# Design review: an antibody Fv against a RidA family protein

Target, a RidA family protein from Bacteroidota: METQKKDTQAHGMPWEAQYGYAQGLKQDGTVWLSGQLGHDEHGTVVGDMETQMRQTYANIRKLLVGFDMTMGDVVDEVVFVLDIDTAFTARQKLGREVYPDPMQVPSTMIGVAGLGLPDALVEIKVVAKKPNGASS

Starting Fv, numbered sequentially along each chain: VH: QVQLVQSGAEVKKPGASVKVSCKASGYISTRYPTNWMRQAPGQGLEWMGWISEFLESITYADKFQGRVTFTLDTSISTAYMELSRLRSDDTAVYYCARPSDDYDDAFEYWGQGTLVTVSS VL: DVVMTQSPLSLPVTLGQPASISCRSSQSLLTKDGKNFLHWYLQKPGQSPQLLIYLASNRASGVPDRFSGSGSGTDFTLKISRVEAEDVGVYYCMQTLLPSDTFGQGTKLEIK

Folding the sequences together gives this model.
């Protein structure tokens, strides 16, 4: 019995193979992304909450492009942060820049004790989906 | 010292279009959007919107939606604002401005301004 | 929409005397982490605006310490402890928290 191979995407970071996971997966017109961190193209996380969150959204967008999607296709986000107060401000400001209409995106923010990379302040998980009938 | 350098003054007739350029003379972080403002003679500053290279997003102020277009040429570090169907009340000095890492989202860098005169 | 209201709109001041400019926002500019997204600019005659104060109270680099900003939430003040001839121009407050970025009407400072 063969297992059906899924449509996946990666950033190409060393830890993806070392830990063993996909950065994103598309199935039946829906895209799930793993929680994204604010690493640059060299895998380095630097800067304050807003700087990291801005980079995190850029990393999300990069994966969505690989699935032929945009930030406008995001239907849910969960924002995991070490400090809610700074993250709330950053998200409030960035949402109006990142999303075509922030009022079309459900958002949850959760304070956590730690994240998977040292110096990481924020991790964002999204689900994206195109509207029904747009591609049929 | 880094500056934003804008294109020169223009005189246009009603119904025409104008395209103003804004070029960084050195490095300014591309993480933050380029903002566009205008200032009619004797009047205050009015925000027209922004364009973000980093997030590949554009926002137009409602008043200008449908008449203004922002574009970028990243190979020469230049932003453009084009305003179409010009009217006499579009006569103004047009500014570009950008934040940096140092002052949060306050505009550290301002272009010198471009006077656009619309007259018959 | 956020309304930013400056007063006075015209401010004649004797050289060497203090000046005070008020800026009021129709909605709070104070965030959960304690920042106020209110900035002050000076536009000298014939020049583009330049940043004076960011986040309500912080002077930008190179701005003289005779300039100070204060306030929180909806009410903000820019003070000049001793006006000099080079301070002539139009002062603007600007908010950057709420959609869309919004300037006050400006306050024209003149030497009497």
């Amino acid at each position: 019995m063969e297992t059906q191979k899924k449509d996946t995407q990666a950033h190409g970071m060393p830890w993806e193979a070392q830990y063993g996971y996909a950065q994103g997966l598309k199935q039946d017109g829906t895209v799930w992304l793993s929680g994204q961190l604010g690493h640059d193209e060299h895998g380095t996380v630097v800067g304050d909450m807003e700087t990291q969150m801005r980079q995190t959204y850029a990393n999300i967008r990069k994966l969505l492009v690989g699935f032929d999607m945009t930030m406008g296709d995001v239907v849910d986000e969960v924002v995991f942060v070490l400090d809610i107060d700074t993250a709330f401000t950053a998200r409030q400001k960035l949402g109006r820049e990142v999303y075509p209409d922030p009022m079309q995106v459900p958002s949850t923010m959760i304070g956590v004790a730690g994240l998977g990379l040292p110096d990481a302040l924020v991790e964002i998980k999204v689900v994206a989906k195109k509207p029904n009938g747009a591609s049929s | 010292q880094v500056q934003l350098v804008q294109s020169g003054a223009e005189v246009k007739k009603p119904g025409a279009s104008v395209k103003v350029s804004c070029k960084a003379s050195g490095y300014i972080s591309t993480r933050y959007p380029t903002n566009w403002m205008r200032q009619a003679p004797g009047q205050g500053l009015e925000w027209m919107g922004w364009i973000s290279e980093f997030l590949e997003s554009i926002t137009y102020a409602d008043k200008f939606q449908g008449r203004v277009t922002f574009t970028l040429d990243t190979s020469i570090s230049t932003a453009y604002m084009e305003l179409s169907r010009l009217r006499s009340d579009d006569t103004a000095v047009y500014y570009c401005a950008r934040p940096s890492d140092d002052y949060d989202d306050a505009f550290e860098y301002w272009g010198q301004g471009t006077l656009v005169t619309v007259s018959s | 929409d956020v309304v930013m209201t400056q007063s006075p709109l015209s401010l004649p001041v004797t050289l060497g005397q203090p000046a005070s400019i008020s800026c009021r926002s129709s909605q709070s500019l104070l965030t959960k982490d304690g920042k106020n997204f209110l900035h002050w600019y000076l536009q000298k005659p014939g020049q583009s605006p330049q940043l004076l104060i960011y986040l309500a109270s912080n002077r930008a680099s190179g701005v003289p310490d005779r300039f100070s900003g204060s306030g929180s939430g909806t009410d903000f003040t820019l003070k000049i402890s001793r006006v000099e001839a080079e301070d002539v121009g139009v002062y603007y407050c600007m908010q950057t928290l709420l959609p869309s970025d919004t300037f006050g009407q400006g306050t024209k400072l003149e030497i009497k």

All structures and outcomes described here were computed, not measured.

## Light-chain P99A

The P99A mutant was predicted to bind about as well as the parent sequence, here the starting Fv. Light-chain Pro99 only grazed target Arg96, whereas alanine made a backbone hydrogen bond to it. That bond brought no evident benefit, and proline stayed.

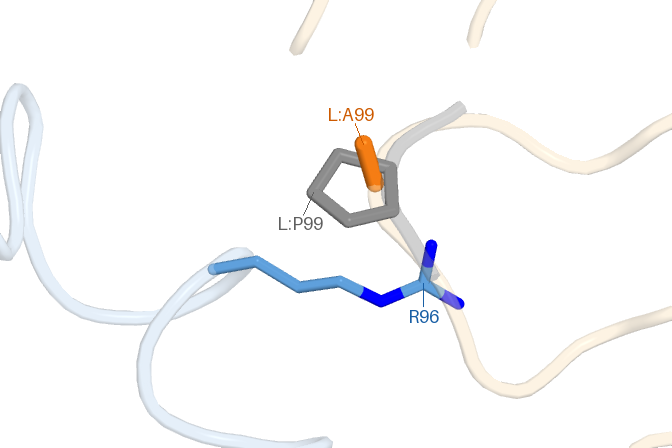
Light-chain P99A beside target Arg96, with the old side chain in gray, the new one in orange and the target in blue. Throughout, dashed lines are the polar contacts of just the one model drawn; a bond that most other predictions lack is treated as absent in the text.

## Light-chain L97D + S100D

Grafting L97D + S100D onto the parent sequence greatly loosened its predicted grip. Light-chain Leu97 had rested against target Gln92, and light-chain Ser100 had brushed target Arg96. The candidate could not be placed reliably, so lost packing and crowded negative charges were only possible causes.

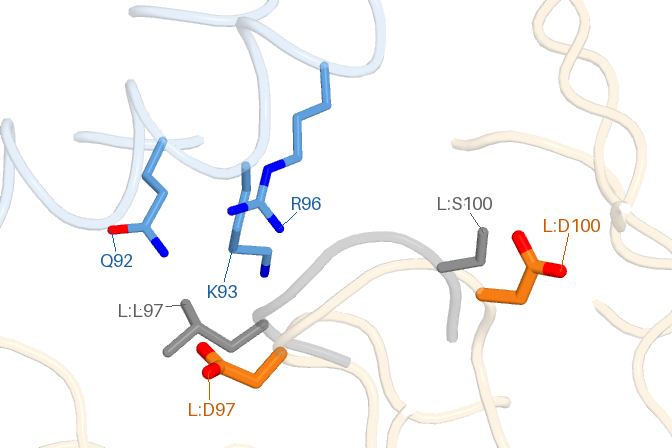
Light-chain L97D + S100D with target Gln92, Lys93 and Arg96.

## Light-chain D101W

For D101W, the prediction was a loss of affinity. Light-chain Asp101 had formed a salt bridge with target Arg96, which a bulky, neutral tryptophan cannot reproduce. That probably mattered, although no dependable structure emerged to confirm it.

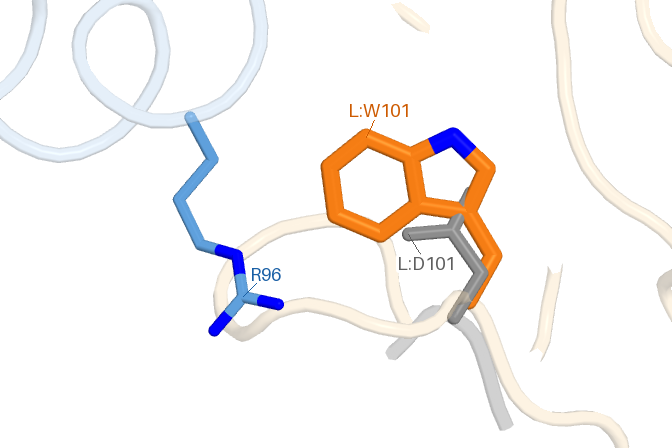
Light-chain D101W with target Arg96.

## Heavy-chain R31Y + S57K

With R31Y + S57K, the Fv was expected to be a far poorer binder than the parent sequence. Heavy-chain Arg31 had hydrogen-bonded through its backbone to target Arg54, and heavy-chain Ser57 to the backbone of target Glu97. The new binding geometry was uncertain, and neither substitution could be blamed alone.

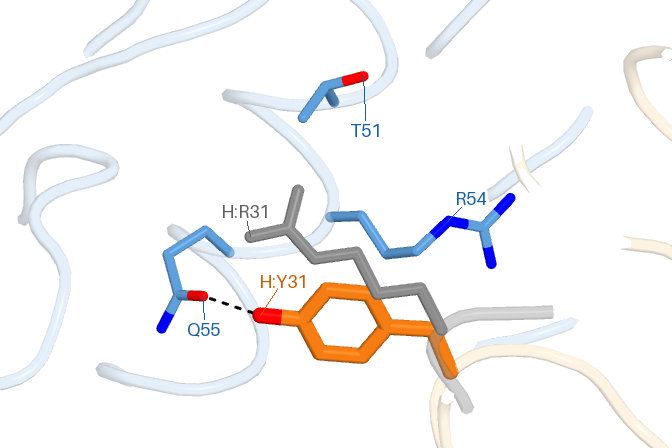
Heavy-chain R31Y with target Thr51, Arg54 and Gln55.

## Light-chain D33L + S100T

The modelled grip of the D33L + S100T candidate loosened sharply. Light-chain Asp33 had lain against target Asp85, Thr86 and Thr89, hydrogen-bonding to the last. Leucine's side chain cannot make that bond, a plausible cost, but the complex was poorly defined and S100T may have contributed.

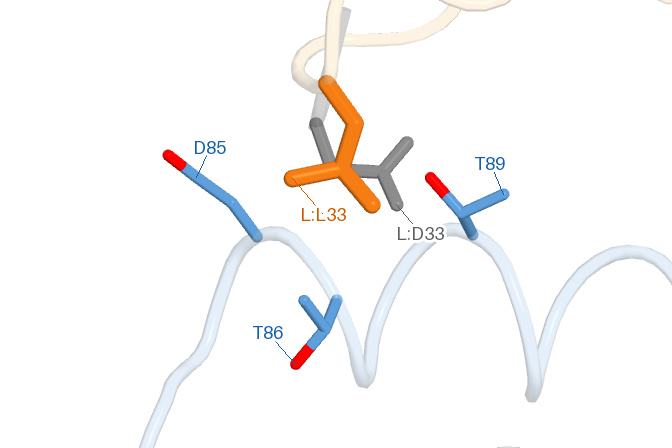
Light-chain D33L with target Asp85, Thr86 and Thr89.

## Heavy-chain Y32S + light-chain F37Y

The Y32S + F37Y mutant was predicted to bind less avidly than the parent sequence. Heavy-chain Tyr32 had leaned on target Arg54, and light-chain Phe37 on target Thr89 and Lys93. Removing one ring or adding a hydroxyl to the other could have disturbed this packing, but no trustworthy model showed which.

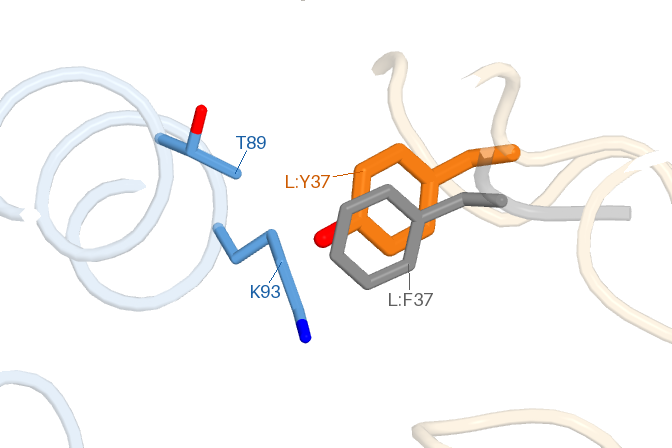
Light-chain F37Y with target Thr89 and Lys93.

## Heavy-chain S57T + light-chain T96D

Introducing S57T + T96D improved the predicted grip, and this candidate became the parent sequence. Heavy-chain Thr57 kept serine's hydrogen bond to the backbone of target Glu97 and added contact with Val98. Light-chain Asp96 retained the backbone hydrogen bond to target Arg96 and gained both a backbone hydrogen bond and a salt bridge to Lys93.

Nearby, light-chain Leu97 reached target Lys93, while heavy-chain Asp104 lost its bridge to that lysine and its unfavorable approach to target Glu50. Heavy-chain Leu55 lost contact with target Val98. Both the new charge pair and threonine's extra methyl group could have helped.

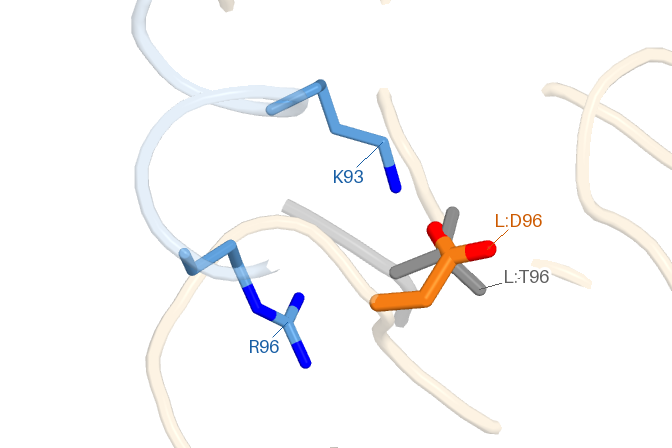
Light-chain T96D with target Lys93 and Arg96.

## Heavy-chain R31T + light-chain K32I

The computed outcome for R31T + K32I was a large loss of affinity. In the parent sequence, heavy-chain Arg31 both packed against and hydrogen-bonded to target Arg54, and light-chain Lys32 lay along target Asp85 and Phe88. Shorter, branched side chains may have lacked the reach, though the candidate's placement was too uncertain to tell.

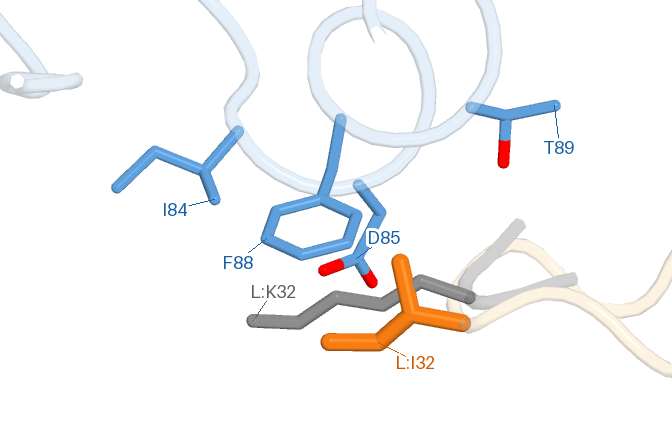
Light-chain K32I with target Ile84, Asp85, Phe88 and Thr89.

## Heavy-chain F54I + light-chain D101T

F54I + D101T gave a poorer predicted binder than the parent sequence. Heavy-chain Ile54 kept phenylalanine's contacts with target Arg54 and Ala58 but lost Gln55. Light-chain Thr101 gave up the salt bridge to target Arg96 and found no lasting replacement. As with D101W, this suggested that the bridge mattered, although F54I was not tested separately.

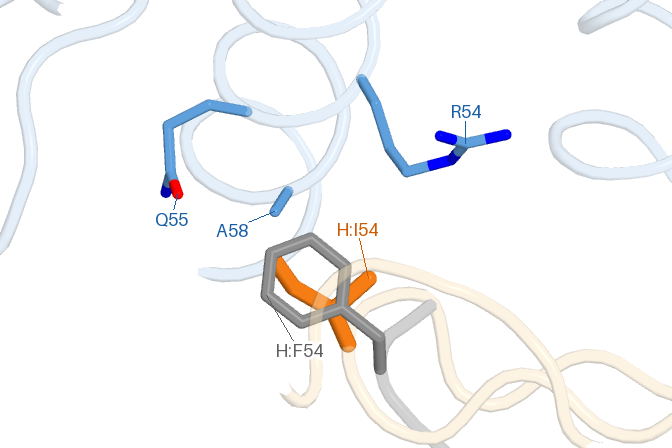
Heavy-chain F54I with target Arg54, Gln55 and Ala58.

## Heavy-chain F54Y + E56F

The predicted grip of the F54Y + E56F candidate weakened greatly. Heavy-chain Tyr54 preserved the ring's packing and added a hydrogen bond to target Gln55. Heavy-chain Phe56 still touched target Arg61, but without glutamate's salt bridge. The lost charge pair may have outweighed the new bond, though tyrosine could have carried its own cost.

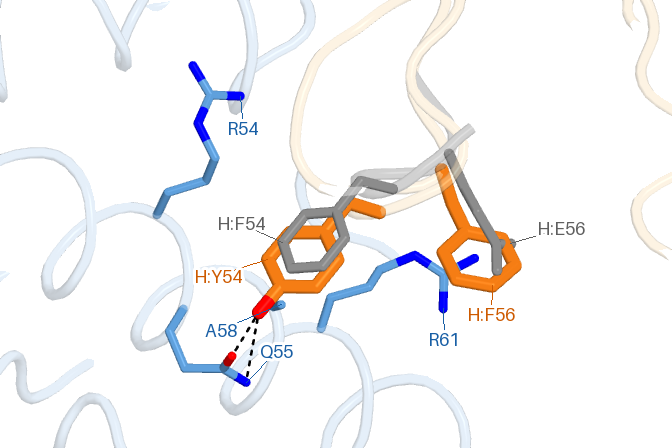
Heavy-chain F54Y + E56F with target Arg54, Gln55, Ala58 and Arg61.

## Heavy-chain R31S

The R31S mutant was expected to bind less avidly than the parent sequence. Serine kept the backbone hydrogen bond to target Arg54 but lost arginine's packing against it. Heavy-chain Leu55 regained target Val98, while heavy-chain Asp104 again approached the like-charged target Glu50. Arginine's long, flexible side chain seemed useful here, consistent with the paired candidates carrying tyrosine or threonine.

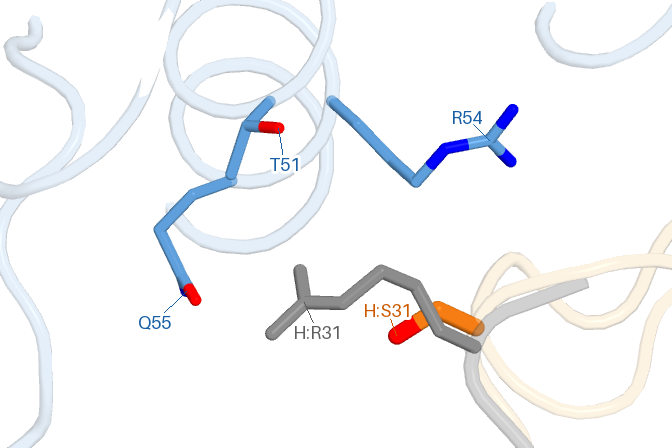
Heavy-chain R31S with target Thr51, Arg54 and Gln55.

## Light-chain K32R

Grafting K32R onto the parent sequence left its modelled grip essentially unchanged, so lysine stayed. Arginine kept the contacts with target Asp85 and Phe88 and added a salt bridge to Asp85. The cost of stripping water from the charges may have offset their attraction.

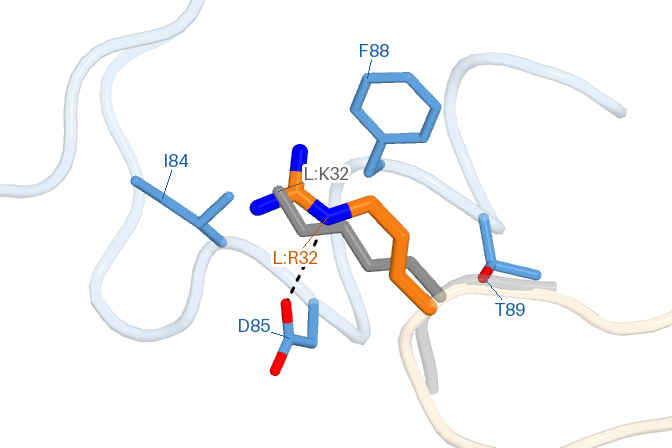
Light-chain K32R with target Ile84, Asp85, Phe88 and Thr89.

## Heavy-chain S52L

For S52L, the predicted outcome was lower affinity. Heavy-chain Ser52 had hydrogen-bonded to target Glu97, whereas leucine merely pressed against it. Heavy-chain Pro33 and Leu55 also lost contact with that glutamate, although heavy-chain Arg31 gained a hydrogen bond to target Gln55. A small hydroxyl-bearing residue apparently suited the carboxylate better than hydrophobic bulk.

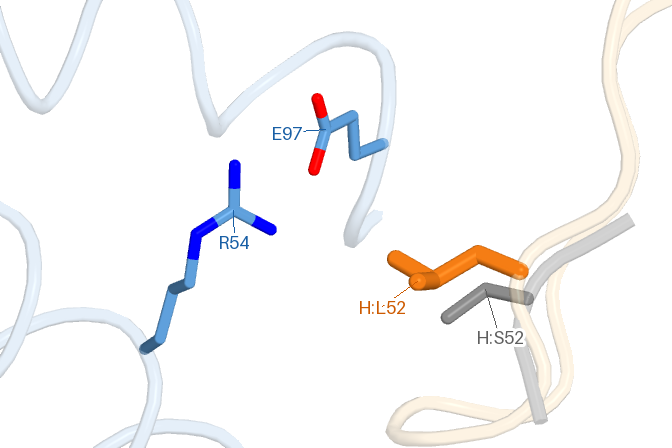
Heavy-chain S52L with target Arg54 and Glu97.

## Heavy-chain P33R

P33R made the Fv a better predicted binder than the parent sequence and was carried forward. Proline had only packed against target Glu97; arginine kept that contact and added a salt bridge, despite lying near the positively charged target Arg54.

Heavy-chain Asp104 recovered its bridge to target Lys93, along with its proximity to Glu50. Target Arg54 lost its backbone bond from heavy-chain Arg31 and its contact with heavy-chain Tyr32, and light-chain Asp96 lost its backbone bond to target Lys93. The added charge pairing probably outweighed these costs.

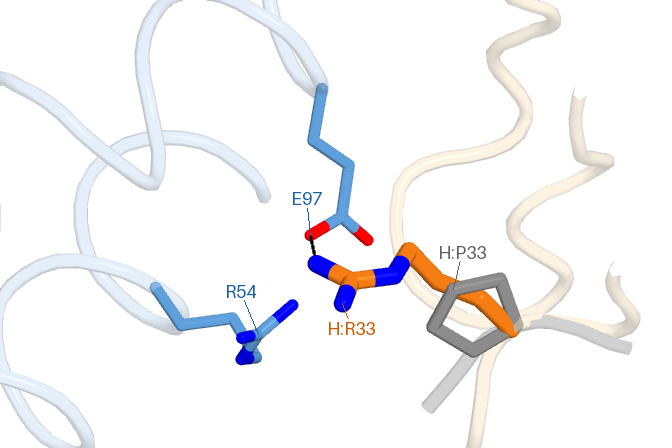
Heavy-chain P33R with target Arg54 and Glu97.

## Heavy-chain F54L + L55F

The computed grip of the F54L + L55F candidate tightened, and both substitutions were kept. Heavy-chain Leu54 held target Arg54 and Ala58, released Gln55, and took over its neighbor's backbone hydrogen bond to Arg61. Heavy-chain Phe55 retained target Tyr57, Ala58 and Glu97 while trading Arg54 for Val98.

Heavy-chain Thr57 shifted from target Val98 to Pro100, heavy-chain Thr59 lost a hydrogen bond to the backbone of target Arg96, and light-chain Asp96 regained its backbone bond to target Lys93. The ring may have fitted this partly hydrophobic patch better from position 55, but neither substitution was isolated.

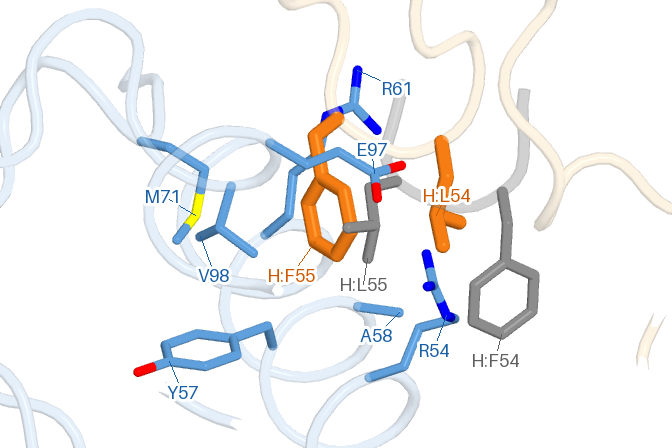
Heavy-chain F54L + L55F with target Arg54, Tyr57, Ala58, Arg61, Met71, Glu97 and Val98.

## The resulting Fv

The best design overall: VH: QVQLVQSGAEVKKPGASVKVSCKASGYISTRYRTNWMRQAPGQGLEWMGWISELFETITYADKFQGRVTFTLDTSISTAYMELSRLRSDDTAVYYCARPSDDYDDAFEYWGQGTLVTVSS VL: DVVMTQSPLSLPVTLGQPASISCRSSQSLLTKDGKNFLHWYLQKPGQSPQLLIYLASNRASGVPDRFSGSGSGTDFTLKISRVEAEDVGVYYCMQDLLPSDTFGQGTKLEIK

It carried heavy-chain P33R + F54L + L55F + S57T and light-chain T96D. It was predicted to bind far better than the starting Fv, with moderate confidence in the modelled interface.

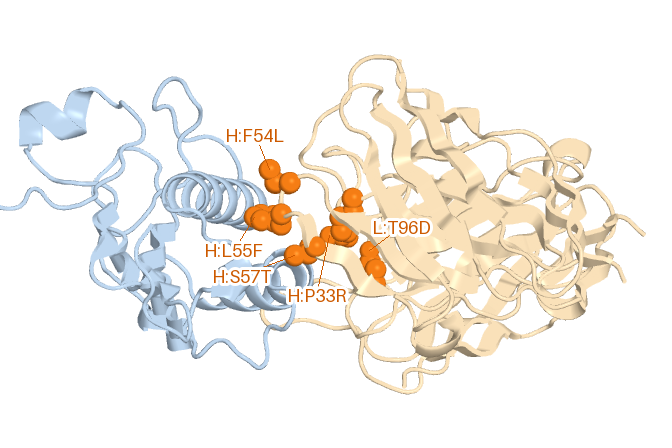
The final complex, with the target in pale blue, the Fv in pale orange and the substituted side chains as orange spheres.

## What this target wants from a binder

The predictions favored complementary charges along the target helix bearing Lys93, Arg96 and Glu97. Light-chain Asp96 and heavy-chain Asp104 and Asp105 paired with the lysine, and light-chain Asp101 with the arginine. The glutamate was best served by heavy-chain Arg33, with small hydroxyl side chains at heavy-chain positions 52 and 57.

Along the target helix carrying Arg54 and Arg61, they favored heavy-chain Arg31, the hydrophobic heavy-chain pair Leu54 and Phe55, and an acid at heavy-chain position 56. Near target Asp85 and Thr89, the best candidates retained light-chain Asp33 and Phe37, while lysine and arginine served about equally at light-chain position 32.

Single substitutions argued against serine at heavy-chain position 31, hydrophobic bulk at heavy-chain position 52 and tryptophan at light-chain position 101. Paired substitutions cautioned, less directly, against hydrophobic replacements for heavy-chain Glu56 or light-chain Asp33, and against acids at both light-chain positions 97 and 100. An extra hydrogen bond or salt bridge did not always raise predicted affinity; the favored candidates added contacts while preserving most existing charge pairs.